# Side-chain replacements in a minibinder against a streptococcal L,D-transpeptidase

The target is the catalytic domain of an L,D-transpeptidase from Streptococcus.

Target sequence: MIIYSGNQVIFKTTVSTGTKDSPTPTGKFAIEAERGDFFYNEESSEEAYYWVSFKDHGTYLFHSVPTDCNGNEIKEEAEKLGTPCSHGCVRMSKEDAKWFYENISEGVTVSIH

Starting binder sequence: QERLLFRDDDGYEVYADRDEDGNYVVRVVYYRPFDDDDDDDDDRLPYTYVAYIPLDNLRIEVR

The two are predicted to dock like this:
Amino acid sequence: MIIYSGNQVIFKTTVSTGTKDSPTPTGKFAIEAERGDFFYNEESSEEAYYWVSFKDHGTYLFHSVPTDCNGNEIKEEAEKLGTPCSHGCVRMSKEDAKWFYENISEGVTVSIH
Amino acid sequence: QERLLFRDDDGYEVYADRDEDGNYVVRVVYYRPFDDDDDDDDDRLPYTYVAYIPLDNLRIEVR
Repeated sequence: MIIYSGNQVIFKTTVSTGTKDSPTPTGKFAIEAERGDFFYNEESSEEAYYWVSFKDHGTYLFHSVPTDCNGNEIKEEAEKLGTPCSHGCVRMSKEDAKWFYENISEGVTVSIH
Repeated sequence: QERLLFRDDDGYEVYADRDEDGNYVVRVVYYRPFDDDDDDDDDRLPYTYVAYIPLDNLRIEVR
């Protein structure tokens, strides 16, 4: 993932998108208003931190790699970062997800290819 | 307090800070490549570009 201000790169990080069977939507979107500190996934018994919606009001998110109940990145999930491994959300390291959550405003354009 | 946001293997670094008014500022450090007539010395310091970039008018590219 690369973030631009005009022609200037201001942020670059490795992300994971959805699997072939559960792809991240492609096209142009805008960051939506919905965001939160974390959410709990009952199916996996895992958490994810610093979520920010970009499509369908909380359906497709930027968020951290999955964490344990203490908010620590699960090693096996962190090691997958850079490979397509989500159910359609965009995963980042917890540190980068926090930065994104704190600094990327509603209405920022998102292009997913 | 300055924060490293990311570092590129090509020697590109981006730092975040806040100014006196609490505005978010981004400092970009470029490391000059050795690809011109280079004299084979590395006494050239990396040059720093400071951009007071408001975090409006951003775009995100995911590939």

All structures and binding changes described here are computational predictions, not experimental observations.

## Around the binder's fifth strand

The first design combines A51→E, N57→D, L58→M and R63→Q, which together are predicted to help binding. In the binder's fifth strand, M58 keeps leucine's contacts with the target's S5, I10 and V108 but exchanges I3 for I104, a hydrophobic setting suited to flexible methionine. In the preceding loop, D57 forms a backbone hydrogen bond with the target's G6, which asparagine only grazed. The binder's P54 and R59 also gain hydrogen bonds, to the target's S5 and G6 respectively, and its Y24 gains packing against the target's E102.

Position 51, in the fourth strand, has no steady contact before or after, and terminal Q63 largely gives up arginine's packing on the target's H113. No single replacement can be credited, but all four are carried forward in the incumbent, the best design so far.

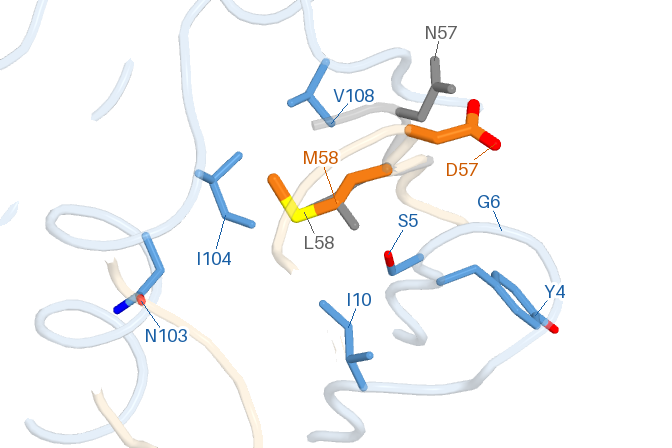
L58→M and N57→D near the target's S5, G6, I10, I104 and V108, with old side chains in gray, new ones in orange and target residues in blue. Dashes in these pictures mark polar contacts in a single prediction; the discussion ignores those that don't recur across predictions.

All told, the I60→E variant is predicted to bind far more weakly than the incumbent. I60, in the fifth strand, packs among the target's M1, I3, I31, F100, V108 and V110, while its backbone hydrogen-bonds to T109 and S111. With glutamate, no reliable bound structure emerges. The likely cause is the cost of burying a charge in this hydrophobic pocket, and isoleucine stays.

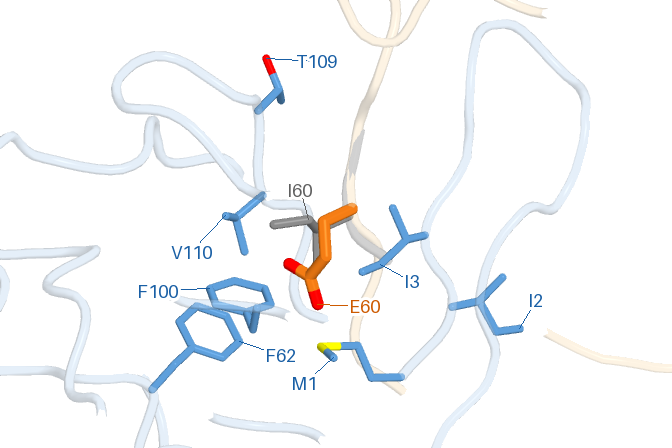
I60→E beside the target's M1, I3, F100 and V110.

The design with P54→T and D56→S probably binds about as strongly as the incumbent, according to the model. Both positions lie in the loop before the fifth strand, and both hydrogen-bond to the target's S5 before and after. These bonds use the binder's backbone, which may explain the tolerance. Neither replacement is kept.

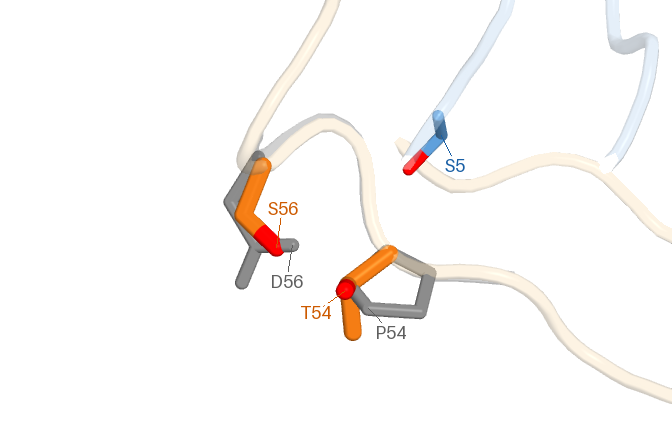
P54→T and D56→S beside the target's S5.

The Y15→F replacement is computed to be neutral with respect to affinity. It removes a hydroxyl from the binder's second strand, at a position where neither ring makes steady contact with the target. Tyrosine remains.

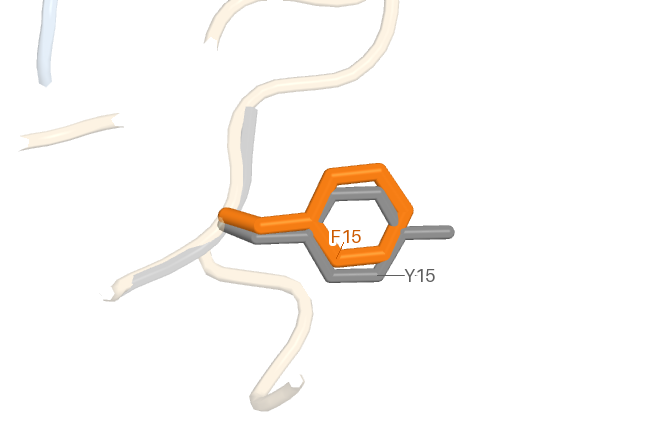
Y15→F, with no target residue close enough to be drawn.

The R59→F variant is expected to associate about as readily as the incumbent. This fifth-strand position keeps its backbone bond and packing with the target's Y4. Phenylalanine adds packing on the target's T109 and S111 but loses arginine's hydrogen bond to the G6 backbone, and the binder's E61 no longer packs on Y4. The gains and losses plausibly cancel, and arginine is retained.

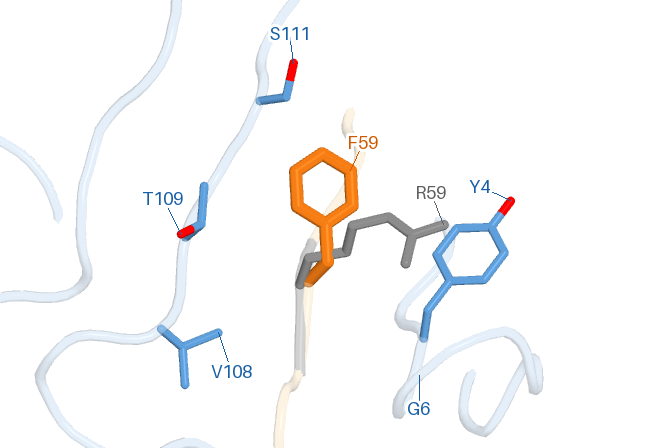
R59→F among the target's Y4, G6, T109 and S111.

## The binder's first three strands

The D8→Y change is predicted to hurt binding. Aspartate, in the first strand, forms a salt bridge with the target's K12, whereas uncharged tyrosine packs on V9 instead. The binder's Y24 also loses its packing on the target's E102, and its Y30 loses a hydrogen bond to the target's Q8. The new packing apparently fails to repay these losses, so aspartate stays.

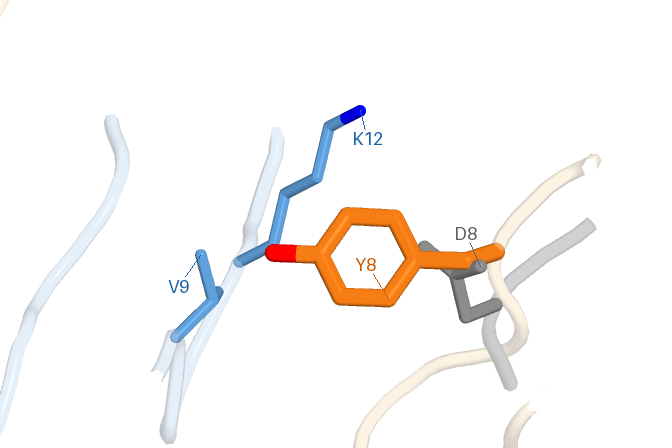
D8→Y near the target's V9 and K12.

On balance, the L5→F variant binds the target more weakly in the model and is set aside. Leucine, also in the first strand, rests against the target's F11 and W99. Another aromatic ring might seem to suit these neighbours, yet the variant cannot be placed on the target with confidence. Phenylalanine may be too large or too rigid for the space.

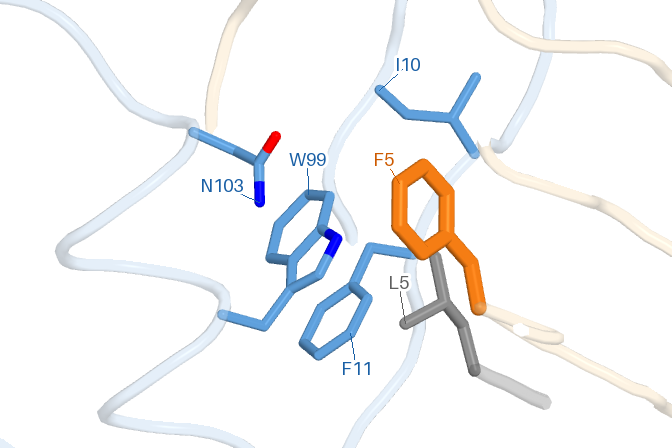
L5→F beside the target's I10, F11, W99 and N103.

A design combining Y24→M, V28→H, D57→Y and I60→V is predicted to bind less strongly than the incumbent. In the incumbent's third strand, Y24 packs on the target's E102 and N103, and V28 brushes Q8. Loop residue D57 bonds to the target's G6 backbone, and I60 fills the hydrophobic pocket. The variant has no dependable bound structure. The shorter valine could leave a cavity, but any of the four replacements might contribute, and none is kept.

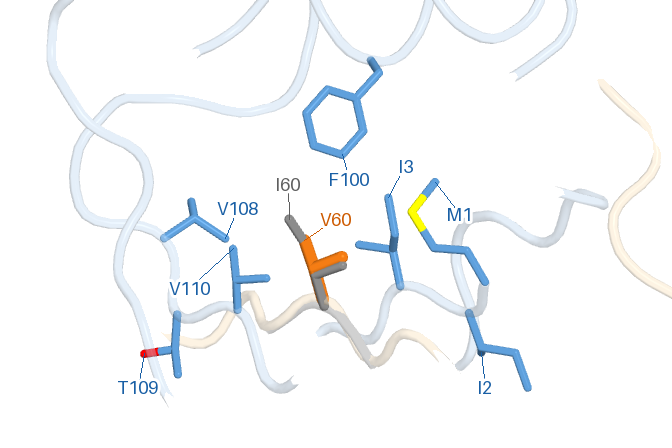
I60→V among the target's M1, I3, F100, V108 and V110.

The Y24→P replacement enhances predicted affinity and joins the incumbent. Tyrosine's third-strand packing on the target's E102 and N103 gives way to a marginal contact between proline and N103, so the contacts do not explain the gain. Proline restricts the backbone and might favor a shape suited to binding, though this is conjecture.

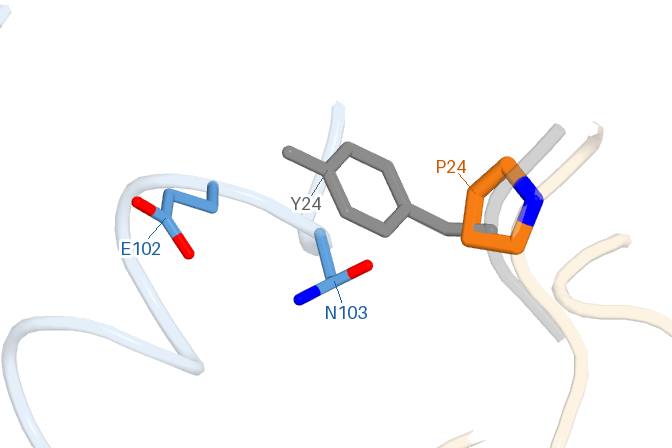
Y24→P near the target's E102 and N103.

With V14→A and R32→P, the binder is expected to associate more readily than the incumbent, and both replacements are carried forward. In the second strand, valine packs on the target's I10, which the smaller alanine scarcely reaches. Loop position 32 has no steady target contact as either residue. Again the contacts offer no explanation. Relieved crowding or a stiffer loop is conceivable, but the two effects cannot be separated.

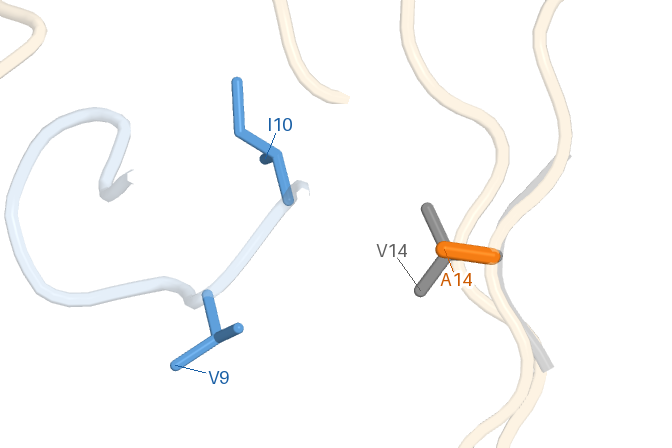
V14→A beside the target's V9 and I10.

## The N-terminal segment and the binder's sheet

The R3→K change helps binding in the prediction and enters the incumbent. Both side chains, in the binder's N-terminal loop, pack on the target's helical E95 and form salt bridges with E95 and D96. Lysine gives up a hydrogen bond to the E95 backbone but adds packing on W99. Nearby, the binder's L5 gains a backbone hydrogen bond with the target's K12, while the binder's D8 loses its salt bridge to that residue. Lysine's slimmer tip may let this segment settle more closely while preserving the charge pairing.

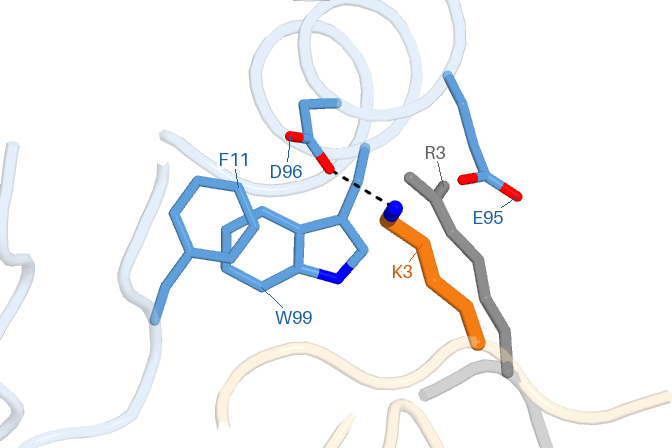
R3→K beside the target's F11, E95, D96 and W99.

Taken together, A14→K, A16→Y, I53→V and I60→F are predicted to weaken binding greatly, and all are discarded. In the incumbent, second-strand A14 and A16 lightly touch the target's I10 and W99 respectively, fourth-strand I53 packs on Q8 and I10, and I60 occupies the pocket. No trustworthy complex is obtained for the variant. Three of the replacements add bulk facing the target, so crowding is plausible, although none can be blamed individually.

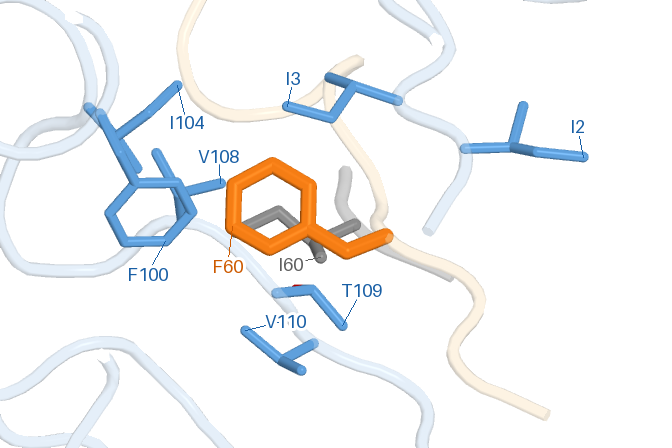
I60→F among the target's I3, F100, I104, V108 and V110.

The model suggests that the design with K3→R and D42→A binds less strongly, so the incumbent stands. Arginine recovers its hydrogen bond to the target's E95 backbone and loses the packing on W99. The binder's D8 regains its salt bridge with the target's K12, and the binder's L5 loses its backbone bond there. Loop position 42 has no steady contact either way. An effect of D42→A cannot be excluded, but the reversal agrees with the gain from R3→K alone.

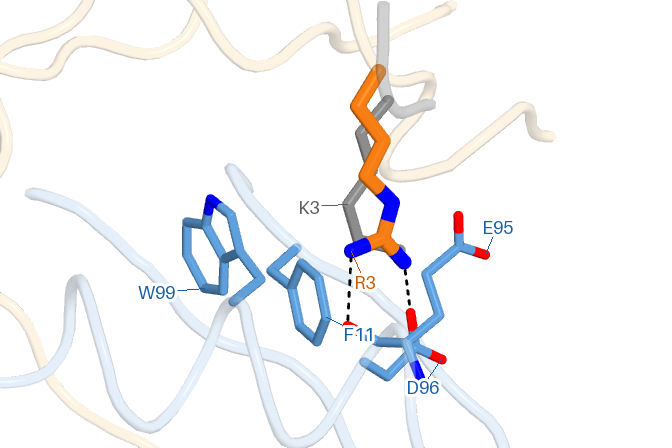
K3→R beside the target's F11, E95, D96 and W99.

The E20→A replacement leaves computed affinity about the same and is not adopted. Neither side chain at this binder loop position engages the target steadily, so the lost negative charge appears to matter little.

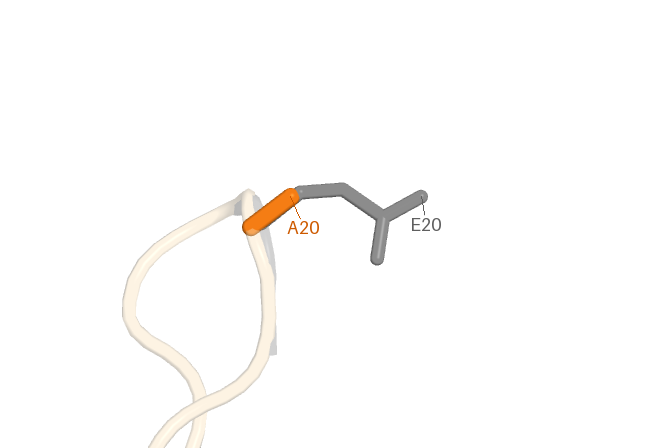
E20→A, with no target residue close enough to be drawn.

The D8→G variant is expected to associate far less readily than the incumbent and is rejected. First-strand D8 now only skims the target's K12, and glycine makes no steady contact, a difference too small to explain the result. However, the binder's L5 also loses its backbone bond with K12, and its V28 loses packing on the target's Q8. Since tyrosine was also unfavorable here, aspartate may help hold this strand in position, a task for which flexible glycine is poorly suited.

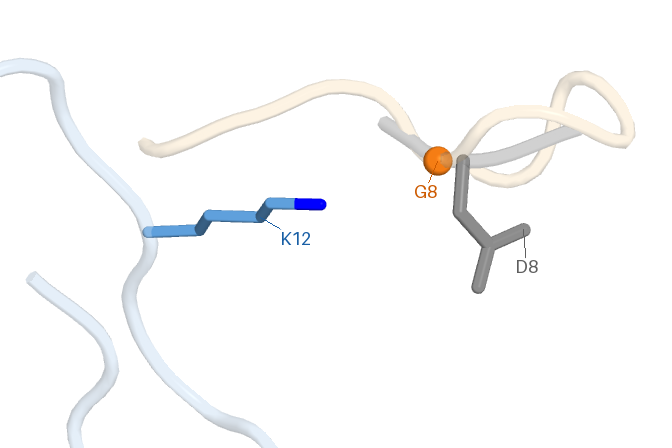
D8→G near the target's K12.

## Loops and adjoining strands

The P46→S change is predicted to be neutral for binding. Neither residue makes steady target contact from this binder loop, and proline's backbone restraint seems dispensable here. The incumbent is unchanged.

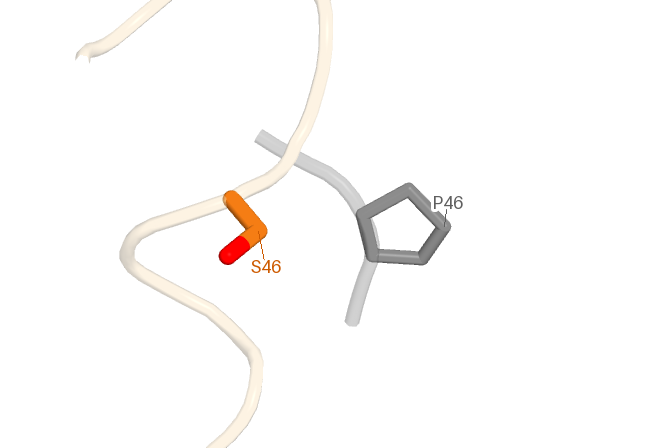
P46→S, with the old binder laid onto the new pose and no target residue close enough to be drawn.

Overall, the E2→G variant binds no differently in the model. Position 2, in the N-terminal loop, has no steady target contact before or after. The adjacent K3 gains packing on the target's D96, already its salt-bridge partner, without evident benefit, and glutamate stays.

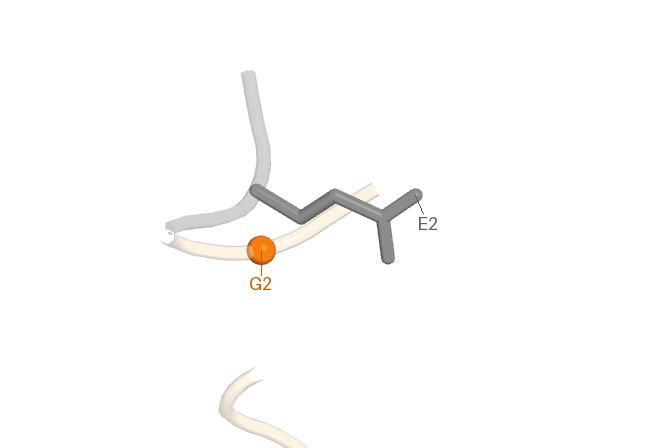
E2→G, with no target residue close enough to be drawn.

The V29→A variant is predicted to bind about as strongly as the incumbent and is not kept. Neither side chain at this third-strand position contacts the target steadily. The neighbouring V28 loses its packing on the target's Q8, which suggests that this contact alone contributes little.

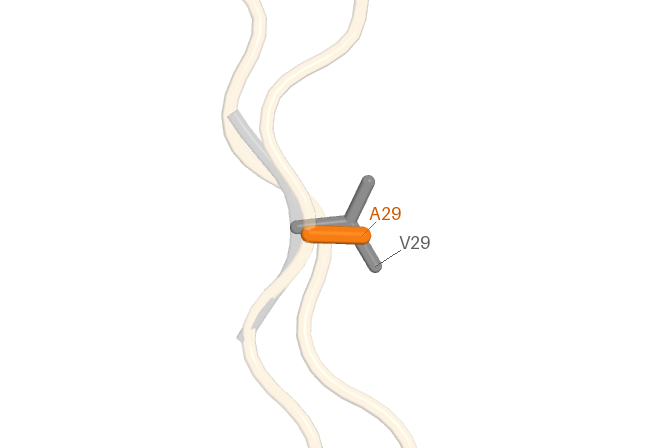
V29→A, with no target residue close enough to be drawn.

The combination of D41→P, D56→T, D57→N and M58→L is neutral with respect to predicted affinity and is not adopted. Loop position 41 remains without steady contact, while T56 and N57 preserve the backbone bonds to the target's S5 and G6. In the fifth strand, leucine packs on the target's S5 and V108 but lacks methionine's contacts with I10 and I104. Positions 57 and 58 thus regain their starting residues without an evident penalty, which cautions against crediting either for the first design's gain.

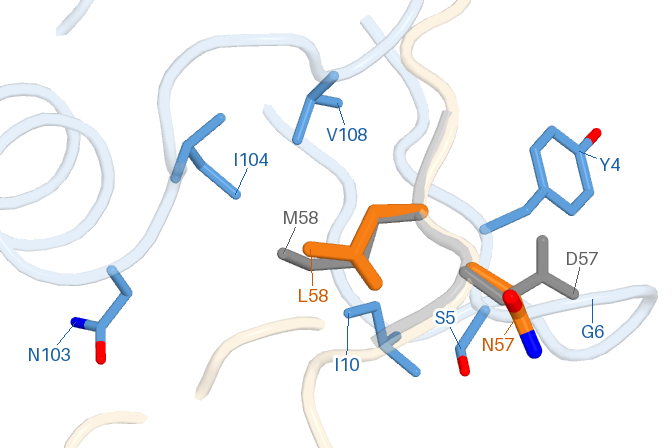
M58→L and D57→N near the target's S5, G6, I10, I104 and V108.

## What the target asks of a binder

The best design overall carries R3→K, V14→A, Y24→P, R32→P, A51→E, N57→D, L58→M and R63→Q. It is predicted to bind far more strongly than the starting design, through a confidently modelled interface.

Final binder sequence: QEKLLFRDDDGYEAYADRDEDGNPVVRVVYYPPFDDDDDDDDDRLPYTYVEYIPLDDMRIEVQ

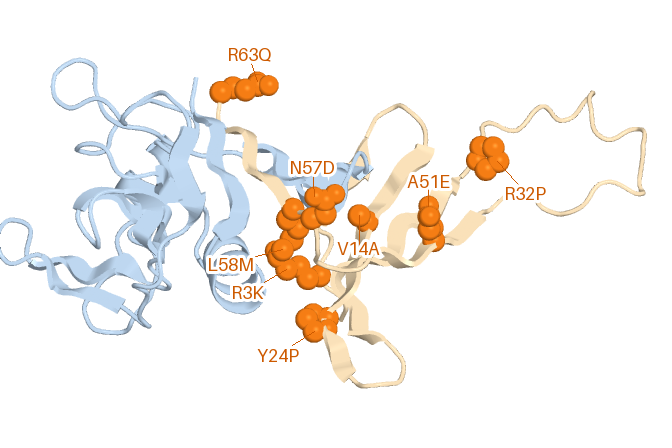
The final complex, with the target in pale blue, the binder in pale orange and side chains that differ from the start as orange spheres.

The predictions favor a binder whose fifth strand pairs through its backbone with the target's I2 and Y4 on one side and T109, S111 and H113 on the other. Hydrophobic side chains anchor this strand: isoleucine at 60 in the pocket around the target's I3, F100 and V110, methionine or leucine at 58, and valine at 62 against the target's M1, F62 and I112. Binder positions 54, 56, 57 and 59 bond through the backbone and accept the side chains tried in the neutral designs.

Elsewhere, the predictions favor leucine at binder position 5 against the target's F11 and W99, lysine at 3 beside the acidic E95 and D96, and aspartate at 8. The binder's F6, V26 and I53 supply nonpolar packing around the target's I10, though none was varied alone. Proline is preferred to tyrosine at 24, while alanine at 14 and proline at 32 are supported only as a pair.

The predictions argue most strongly against a negative charge at binder position 60 and glycine at 8, and also against phenylalanine at 5, tyrosine at 8 and the combined enlargement of 14, 16 and 60.